# Fitting a minibinder to a greasy patch among charges

How does a small helical protein cover an oily surface while also satisfying the charges and backbone groups around it? That is the problem at this site on a bacterial NADPH-dependent FMN reductase-like domain-containing protein, where methionine, valine, leucine and proline lie close to lysine, arginine and glutamate.

The target sequence is: MNIAIISASTRLGRQTHKAALGLQNYLQQFEHLQPVLVDLLEYKIPLFEETLSRHPDPADTLRELGALLGRADAMLFVTPEYNGSYSPALKNAVDHFNKPEFARKAIGIVTVTTGAMGGVRAGLALQHLILALFAYPTPQMLLVPGVQTKFDEAGNLLDPTFEKSIASFMKEFLWLAEAVHEKKKNEVVVK

The starting 64-residue minibinder is: SRFPYTSEEELDIGRAILQEFFDALGNDFDREEVVLALVAQGMNLVDAQEFLAEFREEYNRRHQ

Structure prediction before any mutation:
């Protein structure tokens, strides 16, 4: 099962990427899961002018990203909270695509702050976006307050007490993601 | 049970969340936003309101 992990910060001195790497490391322990990191800083996505499908001459990087998102069975949106919402990089990236990339997928919400609040407002705003993509947000989110104390630069977990929060979130996210994946497999097999 | 709609695992996660909030901010935070953060991470809303009130009382007693 392919899981795209969207690391949605392009800000100078970004900390969100640590959490994205940490969640990739967590998911790699499961042999049936193939986590793929999508670092929005590296993709250099232009400011939205048109969707990939309608653009007369789309960049190769947008085609590559579209193919990666289309192959994902489920996704994690890993975003900082900027001004009470998710990042502009995440909104800009998502707007280039349509239902083929997102519809009927489980999408987990992970919000990140350096402060204590953990980004619940960004998470609530993301629920609305995910529904507008015709996808399935999991009701439980992962809030990552004080991210600099939770993960190092390579995504290694620094605070072992935070593992319970990760595991609880992943249990709910994977339950939905695997249910959707099993339904798709059974539809192909039932002939 | 004091928190009838919330599992012991959810309460343990809630304690860790609130410990971090209180250690960083003391009592200087938006109560509603903290309740929403507890709910967002799996706690029932009614239990989350009671749990915050109980944790605040306990924390303040320990840090007199």
């Amino acid at each position: 099962m392919n899981i795209a992990i969207i690391s949605a910060s392009t800000r100078l001195g970004r900390q969100t990427h640590k959490a994205a790497l940490g969640l990739q490391n967590y998911l790699q322990q499961f042999e049936h899961l193939q986590p793929v990191l999508v670092d929005l800083l590296e993709y250099k996505i232009p400011l939205f002018e048109e969707t990939l499908s309608r653009h007369p001459d789309p960049a190769d990087t947008l085609r590559e990203l579209g193919a990666l998102l289309g192959r994902a069975d489920a996704m994690l949106f890993v975003t900082p909270e900027y001004n009470g919402s998710y990042s502009p990089a995440l909104k800009n990236a998502v707007d280039h695509f349509n239902k083929p990339e997102f519809a009927r997928k489980a999408i987990g919400i992970v919000t990140v702050t350096t402060g204590a609040m953990g980004g619940v407002r960004a998470g609530l705003a993301l629920q609305h976006l995910i529904l507008a993509l015709f996808a399935y947000p999991t009701p439980q989110m992962l809030l990552v307050p004080g991210v600099q104390t939770k993960f190092d630069e390579a995504g290694n977990l620094l605070d072992p007490t935070f593992e319970k929060s990760i595991a609880s979130f992943m249990k709910e996210f994977l339950w939905l993601a695997e249910a959707v994946h099993e339904k798709k497999k059974n539809e192909v097999v039932v002939k | 049970s004091r928190f009838p709609y919330t599992s012991e695992e959810e309460l343990d996660i809630g304690r860790a969340i609130l410990q971090e909030f209180f250690d960083a901010l003391g009592n200087d935070f938006d109560r509603e936003e903290v309740v929403l953060a507890l709910v967002a991470q799996g706690m029932n809303l009614v239990d989350a309101q009671e749990f915050l009130a109980e944790f605040r009382e306990e924390y303040n007693r320990r840090h007199q």

All structures and binding effects here are inferred by computation, and none has been measured. Each candidate is made from the running best, initially the starting design, and compared with it.

## 1. Position 21

Does p.Phe21Ser weaken the binder? No, predicted binding is about the same. Phe21, in the binder's first helix, rests against target Ala116 and Met117. Serine only grazes Ala116, but binder Val34 now reaches Met117, which may offset the loss of the ring. The starting design stays.

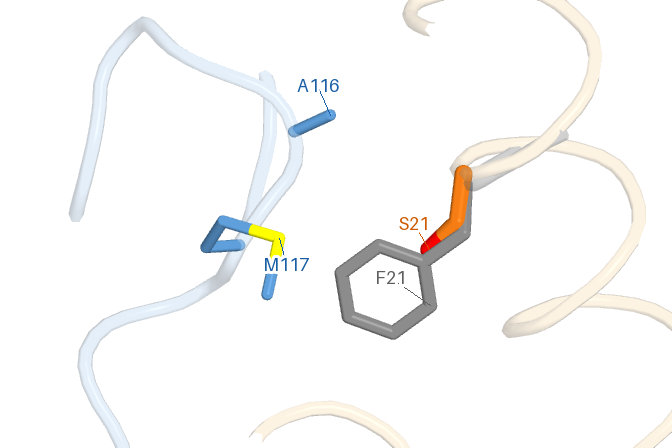
The p.Phe21Ser change, with the old side chain in gray, the new one in orange, and target Ala116 and Met117 in blue. Throughout, dashed lines are the polar contacts of just the one model drawn; only those that persist from model to model count as bonds in the text.

## 2. Position 40

Does p.Ala40Arg improve binding? No, the prediction worsens. Ala40, in the binder's second helix, sits against target Met141, and their backbones share a hydrogen bond. The arginine candidate cannot be placed reliably, so it is only an inference that a long, charged side chain suits this largely nonpolar spot poorly.

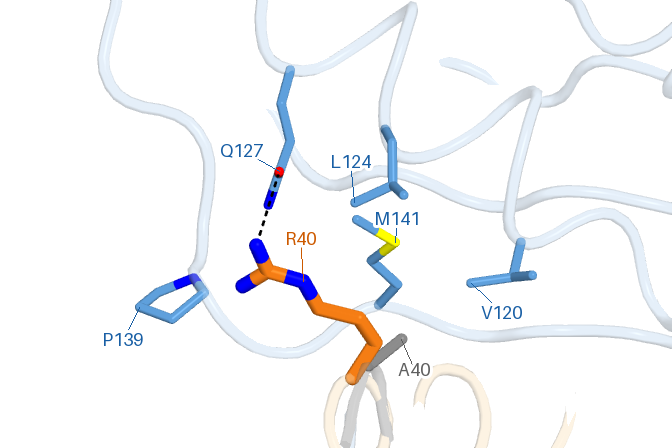
The p.Ala40Arg change among target Val120, Leu124, Gln127, Pro139 and Met141.

## 3. Positions 40 and 42

If we introduce p.Ala40Ser + p.Gly42Met, should we expect improvement? No, expect a steep decline. Serine adds a hydroxyl where alanine meets target Met141, while methionine replaces a flexible loop glycine near target Gln140. Either could be responsible, and no dependable bound structure emerges to help distinguish them.

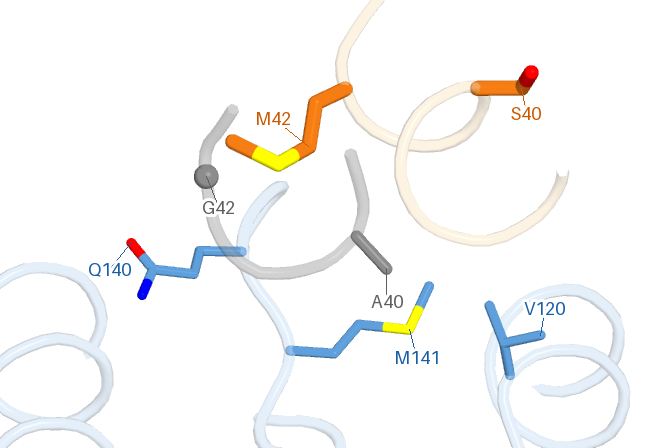
The p.Ala40Ser + p.Gly42Met candidate laid onto the earlier design's pose, with target Val120, Gln140 and Met141.

## 4. Position 40

Does p.Ala40Leu make this a weaker binder? No, modelled binding is essentially unchanged. Leucine keeps both the packing and the backbone hydrogen bond with target Met141, and it also reaches target Leu124. There is evidently room for a larger nonpolar group, but filling it brings no clear benefit, so alanine stays.

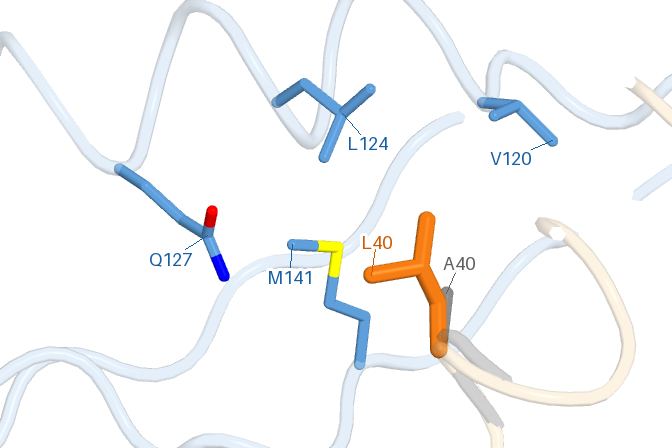
The p.Ala40Leu change beside target Val120, Leu124, Gln127 and Met141.

## 5. Positions 13 and 40

Does p.Ile13Tyr + p.Ala40Val improve binding? No, computed binding is worse. Binder Ile13 normally leans on target Lys164, and Ala40 on target Met141, but where their replacements sit is uncertain. Tyrosine adds bulk, and valine branches close to the backbone, which helices tend to dislike. Neither can be blamed alone.

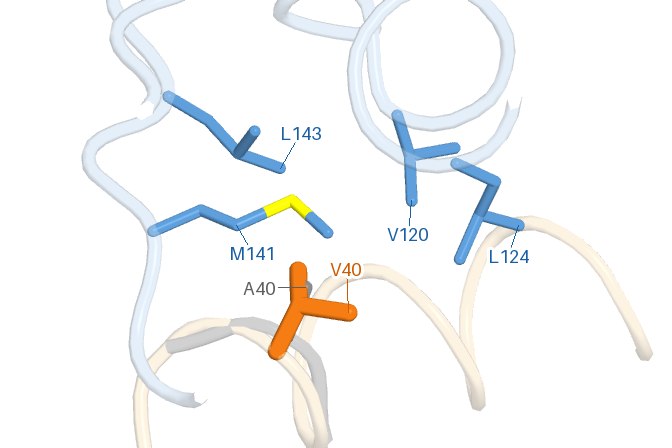
The p.Ala40Val change with target Val120, Leu124, Met141 and Leu143.

## 6. Positions 20 and 33

Should we expect a better binder from p.Glu20Gln + p.Glu33Gln? No, expect a decline. Binder Glu20 forms a salt bridge with target Lys150, and binder Glu33 forms one with target Arg121. Glutamine keeps roughly the same shape without the charge. Losing one or both pairings is a plausible cause, although the model settles on no clear arrangement.

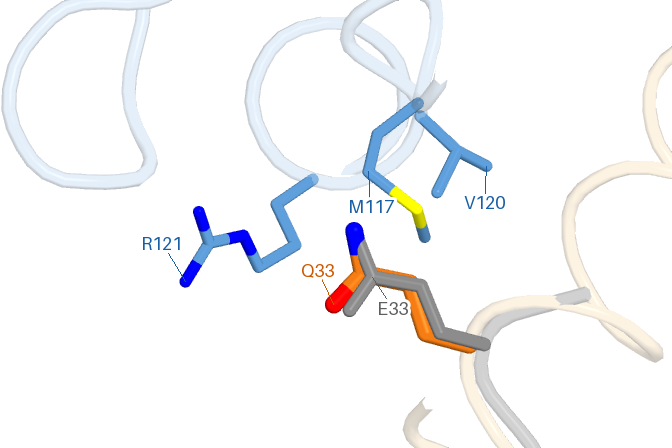
The p.Glu33Gln change near target Met117, Val120 and Arg121.

## 7. Position 36

Does p.Leu36Val weaken the binder? Yes, it is predicted to be weaker. Leu36, in the binder's second helix, only brushes target Val120 and Leu124, and the valine candidate has no trustworthy placement. Such light contacts hardly explain the loss, though valine's shorter reach or poorer fit in a helix might.

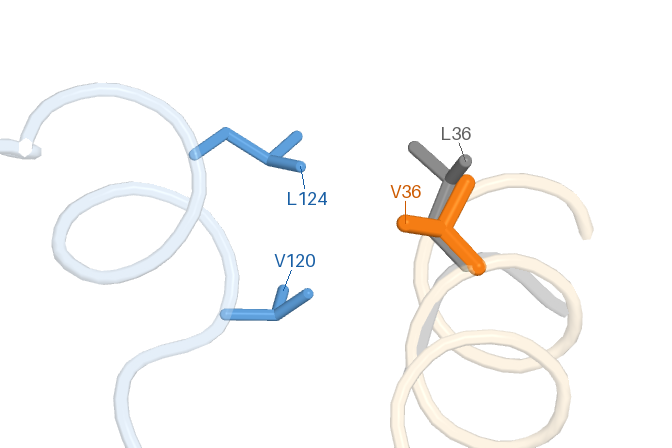
The p.Leu36Val change beside target Val120 and Leu124.

## 8. Position 9

Does p.Glu9Asp improve binding? No, it is roughly neutral in the model. Glu9, in the binder's first helix, skims target Ser168, whereas the shorter aspartate lies against target Lys164 and forms a salt bridge. Binder Asp12 already pairs with that lysine, so a second partner may add little. The change is not kept.

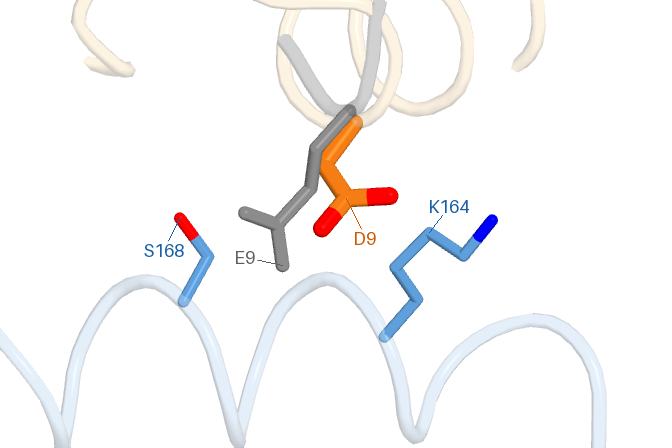
The p.Glu9Asp change with target Lys164 and Ser168.

## 9. Positions 36 and 42

If we introduce p.Leu36Ile + p.Gly42His, should the binder improve? No, weaker binding is expected. The original residues make only faint contact, leucine with target Val120 and Leu124 and glycine with target Gln140, and the new contacts cannot be read with confidence. Isoleucine branches early like valine, and histidine restricts the loop, so either may contribute.

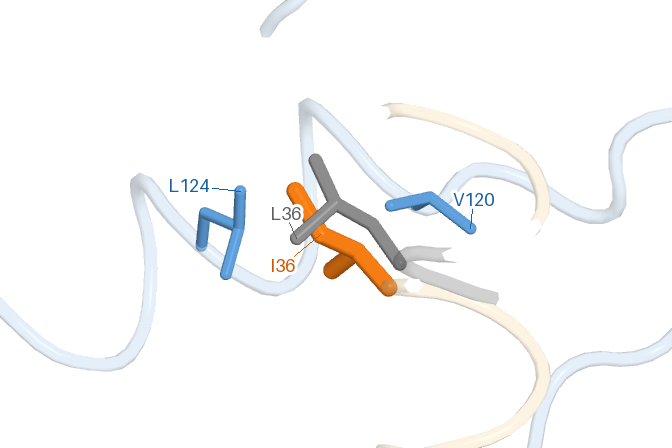
The p.Leu36Ile change near target Val120 and Leu124.

## 10. Position 21

Does p.Phe21Val make this a weaker binder? No, it is predicted to make a stronger one. Valine gives up the ring's packing against target Ala116 but holds target Met117, which binder Leu25 and Val34 now also reach. A compact nonpolar residue seems to let its neighbours gather around the methionine while still touching it, something serine fails to do. This candidate becomes the running best.

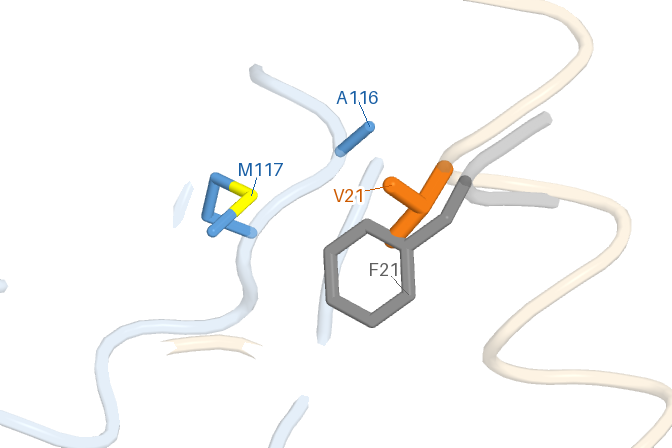
The p.Phe21Val change beside target Ala116 and Met117.

## 11. Position 33

Does p.Glu33Tyr improve binding? No, modelled binding declines. Binder Glu33 lies against target Met117, Val120 and Arg121. Tyrosine still touches the last two but loses Met117 and the salt bridge to Arg121. Removing a negative charge near target Glu81 apparently does not repay those losses.

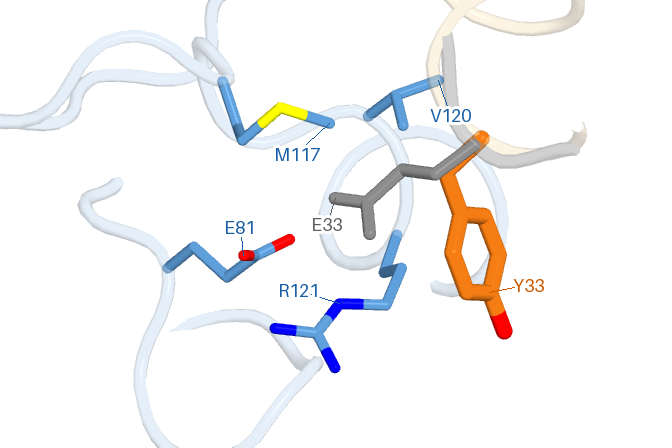
The p.Glu33Tyr change among target Glu81, Met117, Val120 and Arg121.

## 12. Positions 6 and 37

Should we expect a gain from p.Thr6Leu + p.Ala37Gly? No, expect no meaningful difference. Binder position 6 lies in a loop and makes no lasting target contact with either residue. At position 37 in the second helix, glycine grazes target Val120 and Leu143 much as alanine does. Binder Gln41 adds a hydrogen bond to the backbone of target Met141 without evident benefit, and neither change is carried forward.

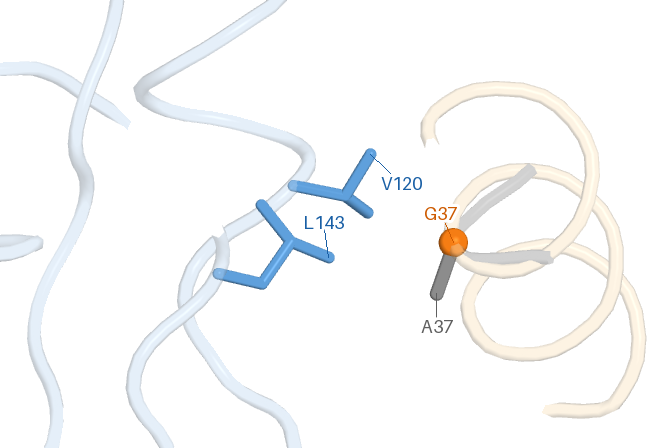
The p.Ala37Gly change with target Val120 and Leu143.

## 13. Position 6

Does p.Thr6Tyr weaken the binder? No, computed binding holds about level. Tyrosine, like threonine, finds no steady partner on the target. Elsewhere, binder Gln41 gains a hydrogen bond to the backbone of target Met141, while binder Ile13 loses its packing against target Ser165. The running best stands.

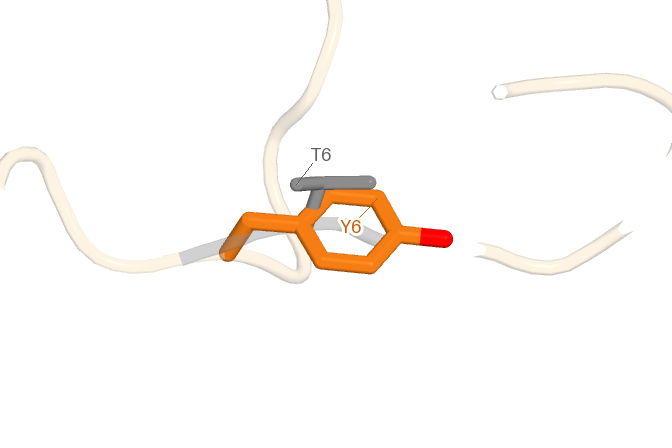
The p.Thr6Tyr change, with no target residue close enough to be drawn.

## 14. Position 12

Does p.Asp12Gln improve binding? No, the prediction is roughly neutral. Asp12, in the binder's first helix, forms a salt bridge with target Lys164, which glutamine scarcely reaches. This pairing seems to be worth little, perhaps because water competes well for surface charges. Aspartate is retained.

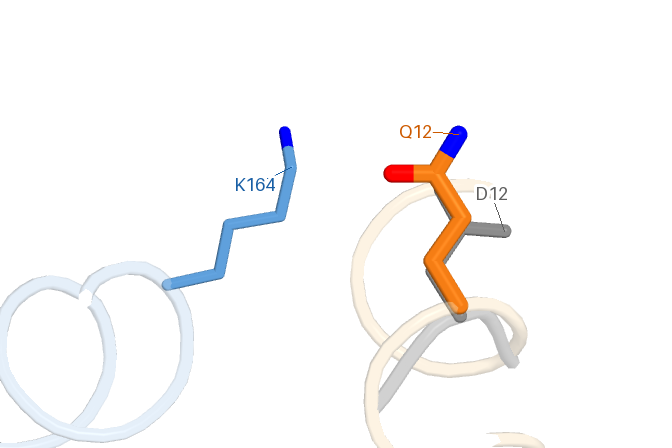
The p.Asp12Gln change beside target Lys164.

## 15. Position 33

If we introduce p.Glu33Asn, should we expect improvement? No, expect a decline. The shorter, neutral asparagine still touches target Arg121 but loses the salt bridge and the packing against target Met117 and Val120. Binder Val21 and Leu25 also let go of Met117, and binder Leu36 of Val120. This suggests that the glutamate helps seat the surrounding nonpolar residues.

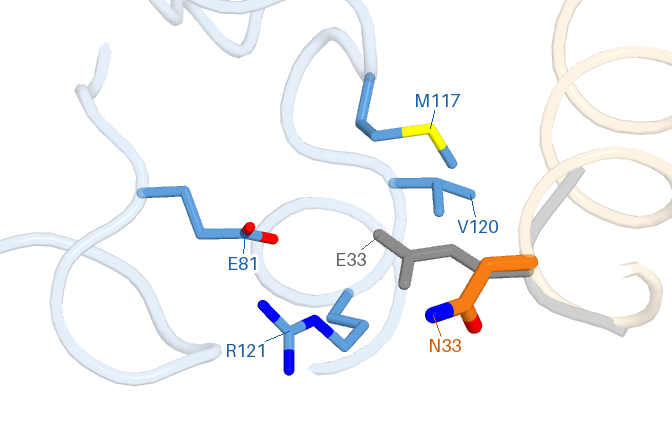
The p.Glu33Asn change among target Glu81, Met117, Val120 and Arg121.

## 16. Positions 16 and 17

Does p.Ala16Asp + p.Ile17Phe improve binding? Yes, predicted binding strengthens. Neither original residue in the binder's first helix holds a steady target contact. Now Asp16 forms a salt bridge with target Lys164, and Phe17 spans target Met117 and Pro145, both good partners for an aromatic ring.

Binder Asp12 trades its own bridge to Lys164 for simple packing, binder Val21 gains target Ala116, and binder Leu36 loses target Val120. The credit cannot be divided between the two changes, and both enter the running best.

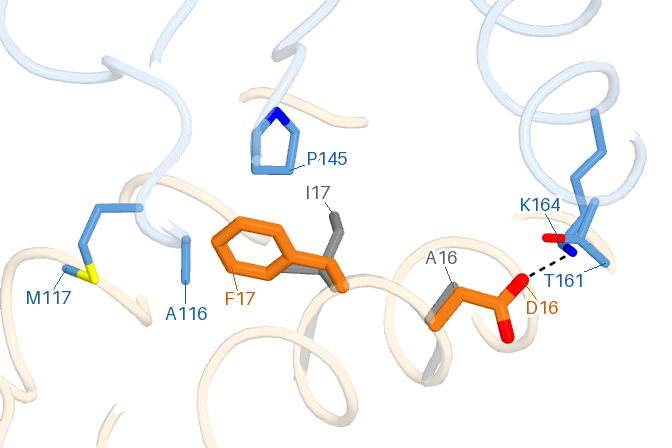
The p.Ala16Asp + p.Ile17Phe changes with target Ala116, Met117, Pro145, Thr161 and Lys164.

## 17. Position 37

Does p.Ala37Phe make this a weaker binder? Yes, a far weaker one in the model. Binder Ala37 sits against target Val120 in the running best. Phenylalanine instead reaches target Met117 and Leu143, while binder Phe17 and Val21 both lose Met117. The added ring probably crowds out better contacts, a reading consistent with the earlier tolerance of glycine here.

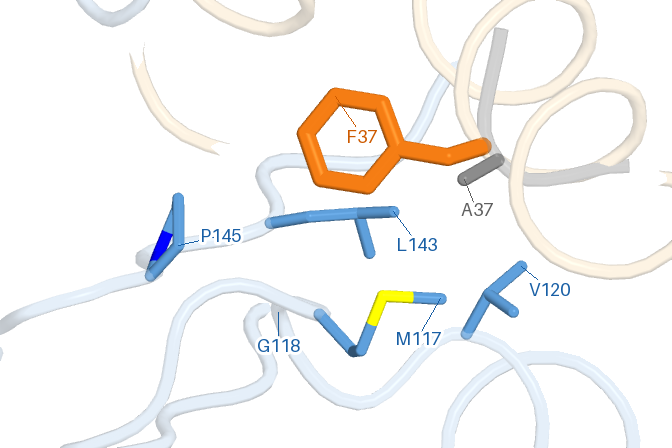
The p.Ala37Phe change among target Met117, Gly118, Val120, Leu143 and Pro145.

## 18. Positions 17 and 42

Should we expect p.Phe17Ser + p.Gly42Tyr to improve the binder? No, expect a large decline. Serine removes the ring that covers target Met117 and Pro145, and tyrosine puts bulk into the binder loop near target Gln140. Both are plausible liabilities, but the bound arrangement is too uncertain to show what either does.

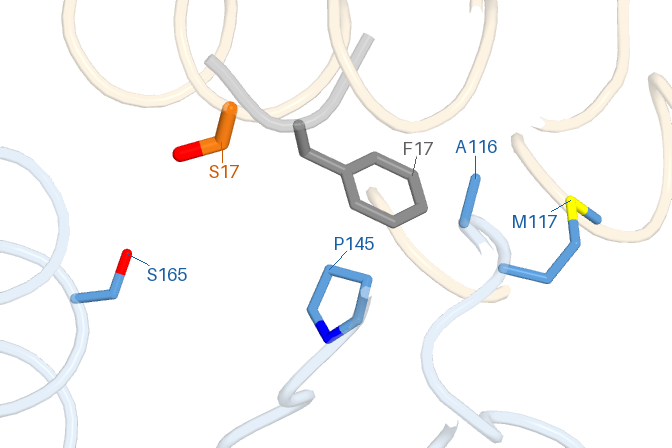
The p.Phe17Ser change, laid onto the earlier design's pose, with target Ala116, Met117, Pro145 and Ser165.

## What this target wants

The best design overall is candidate 16, which carries p.Ala16Asp + p.Ile17Phe + p.Phe21Val. It is predicted to bind far better than the starting design, and its interface is modelled with confidence.

Its sequence is: SRFPYTSEEELDIGRDFLQEVFDALGNDFDREEVVLALVAQGMNLVDAQEFLAEFREEYNRRHQ

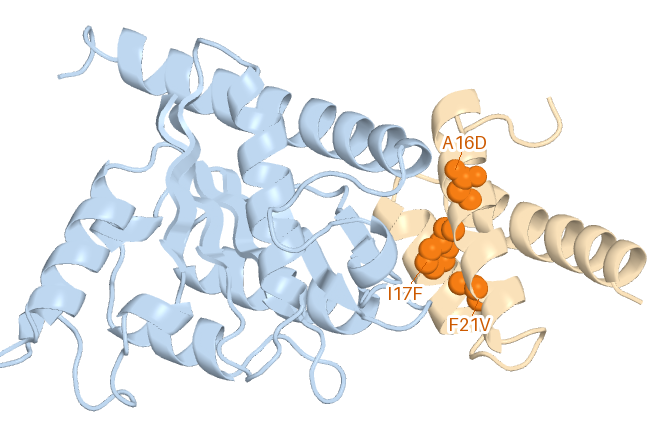
The whole final complex, with the target in pale blue, the binder in pale orange, and the side chains that differ from the start as orange spheres.

The predictions favor a nonpolar collar around target Met117, built from binder Phe17, Val21, Leu25 and Val34. Position 21 does best with compact valine, ahead of both phenylalanine and serine. The ring at position 17 also covers target Pro145, although its contribution is never tested alone.

Around that collar, the favored design sets acids against the target's bases: binder Asp16 with Lys164, Glu20 with Lys150, and Glu33 with Arg121. The case is clearest for Glu33, where every replacement tried accompanies weaker predicted binding. Not every salt bridge matters, since adding one at binder position 9 or removing one at position 12 makes little difference.

The binder's second helix ends with Ala40 hydrogen-bonded to the backbone of target Met141, and Gln41 engaging target Gln140 and Leu143. Along this helix, the predictions favor leucine at position 36, a small residue at 37, and alanine or leucine at 40. They argue against valine at 36, a bulky ring at 37 and arginine at 40. Glycine is the cautious choice at binder position 42, because every candidate that replaces it fares worse, though always alongside another change.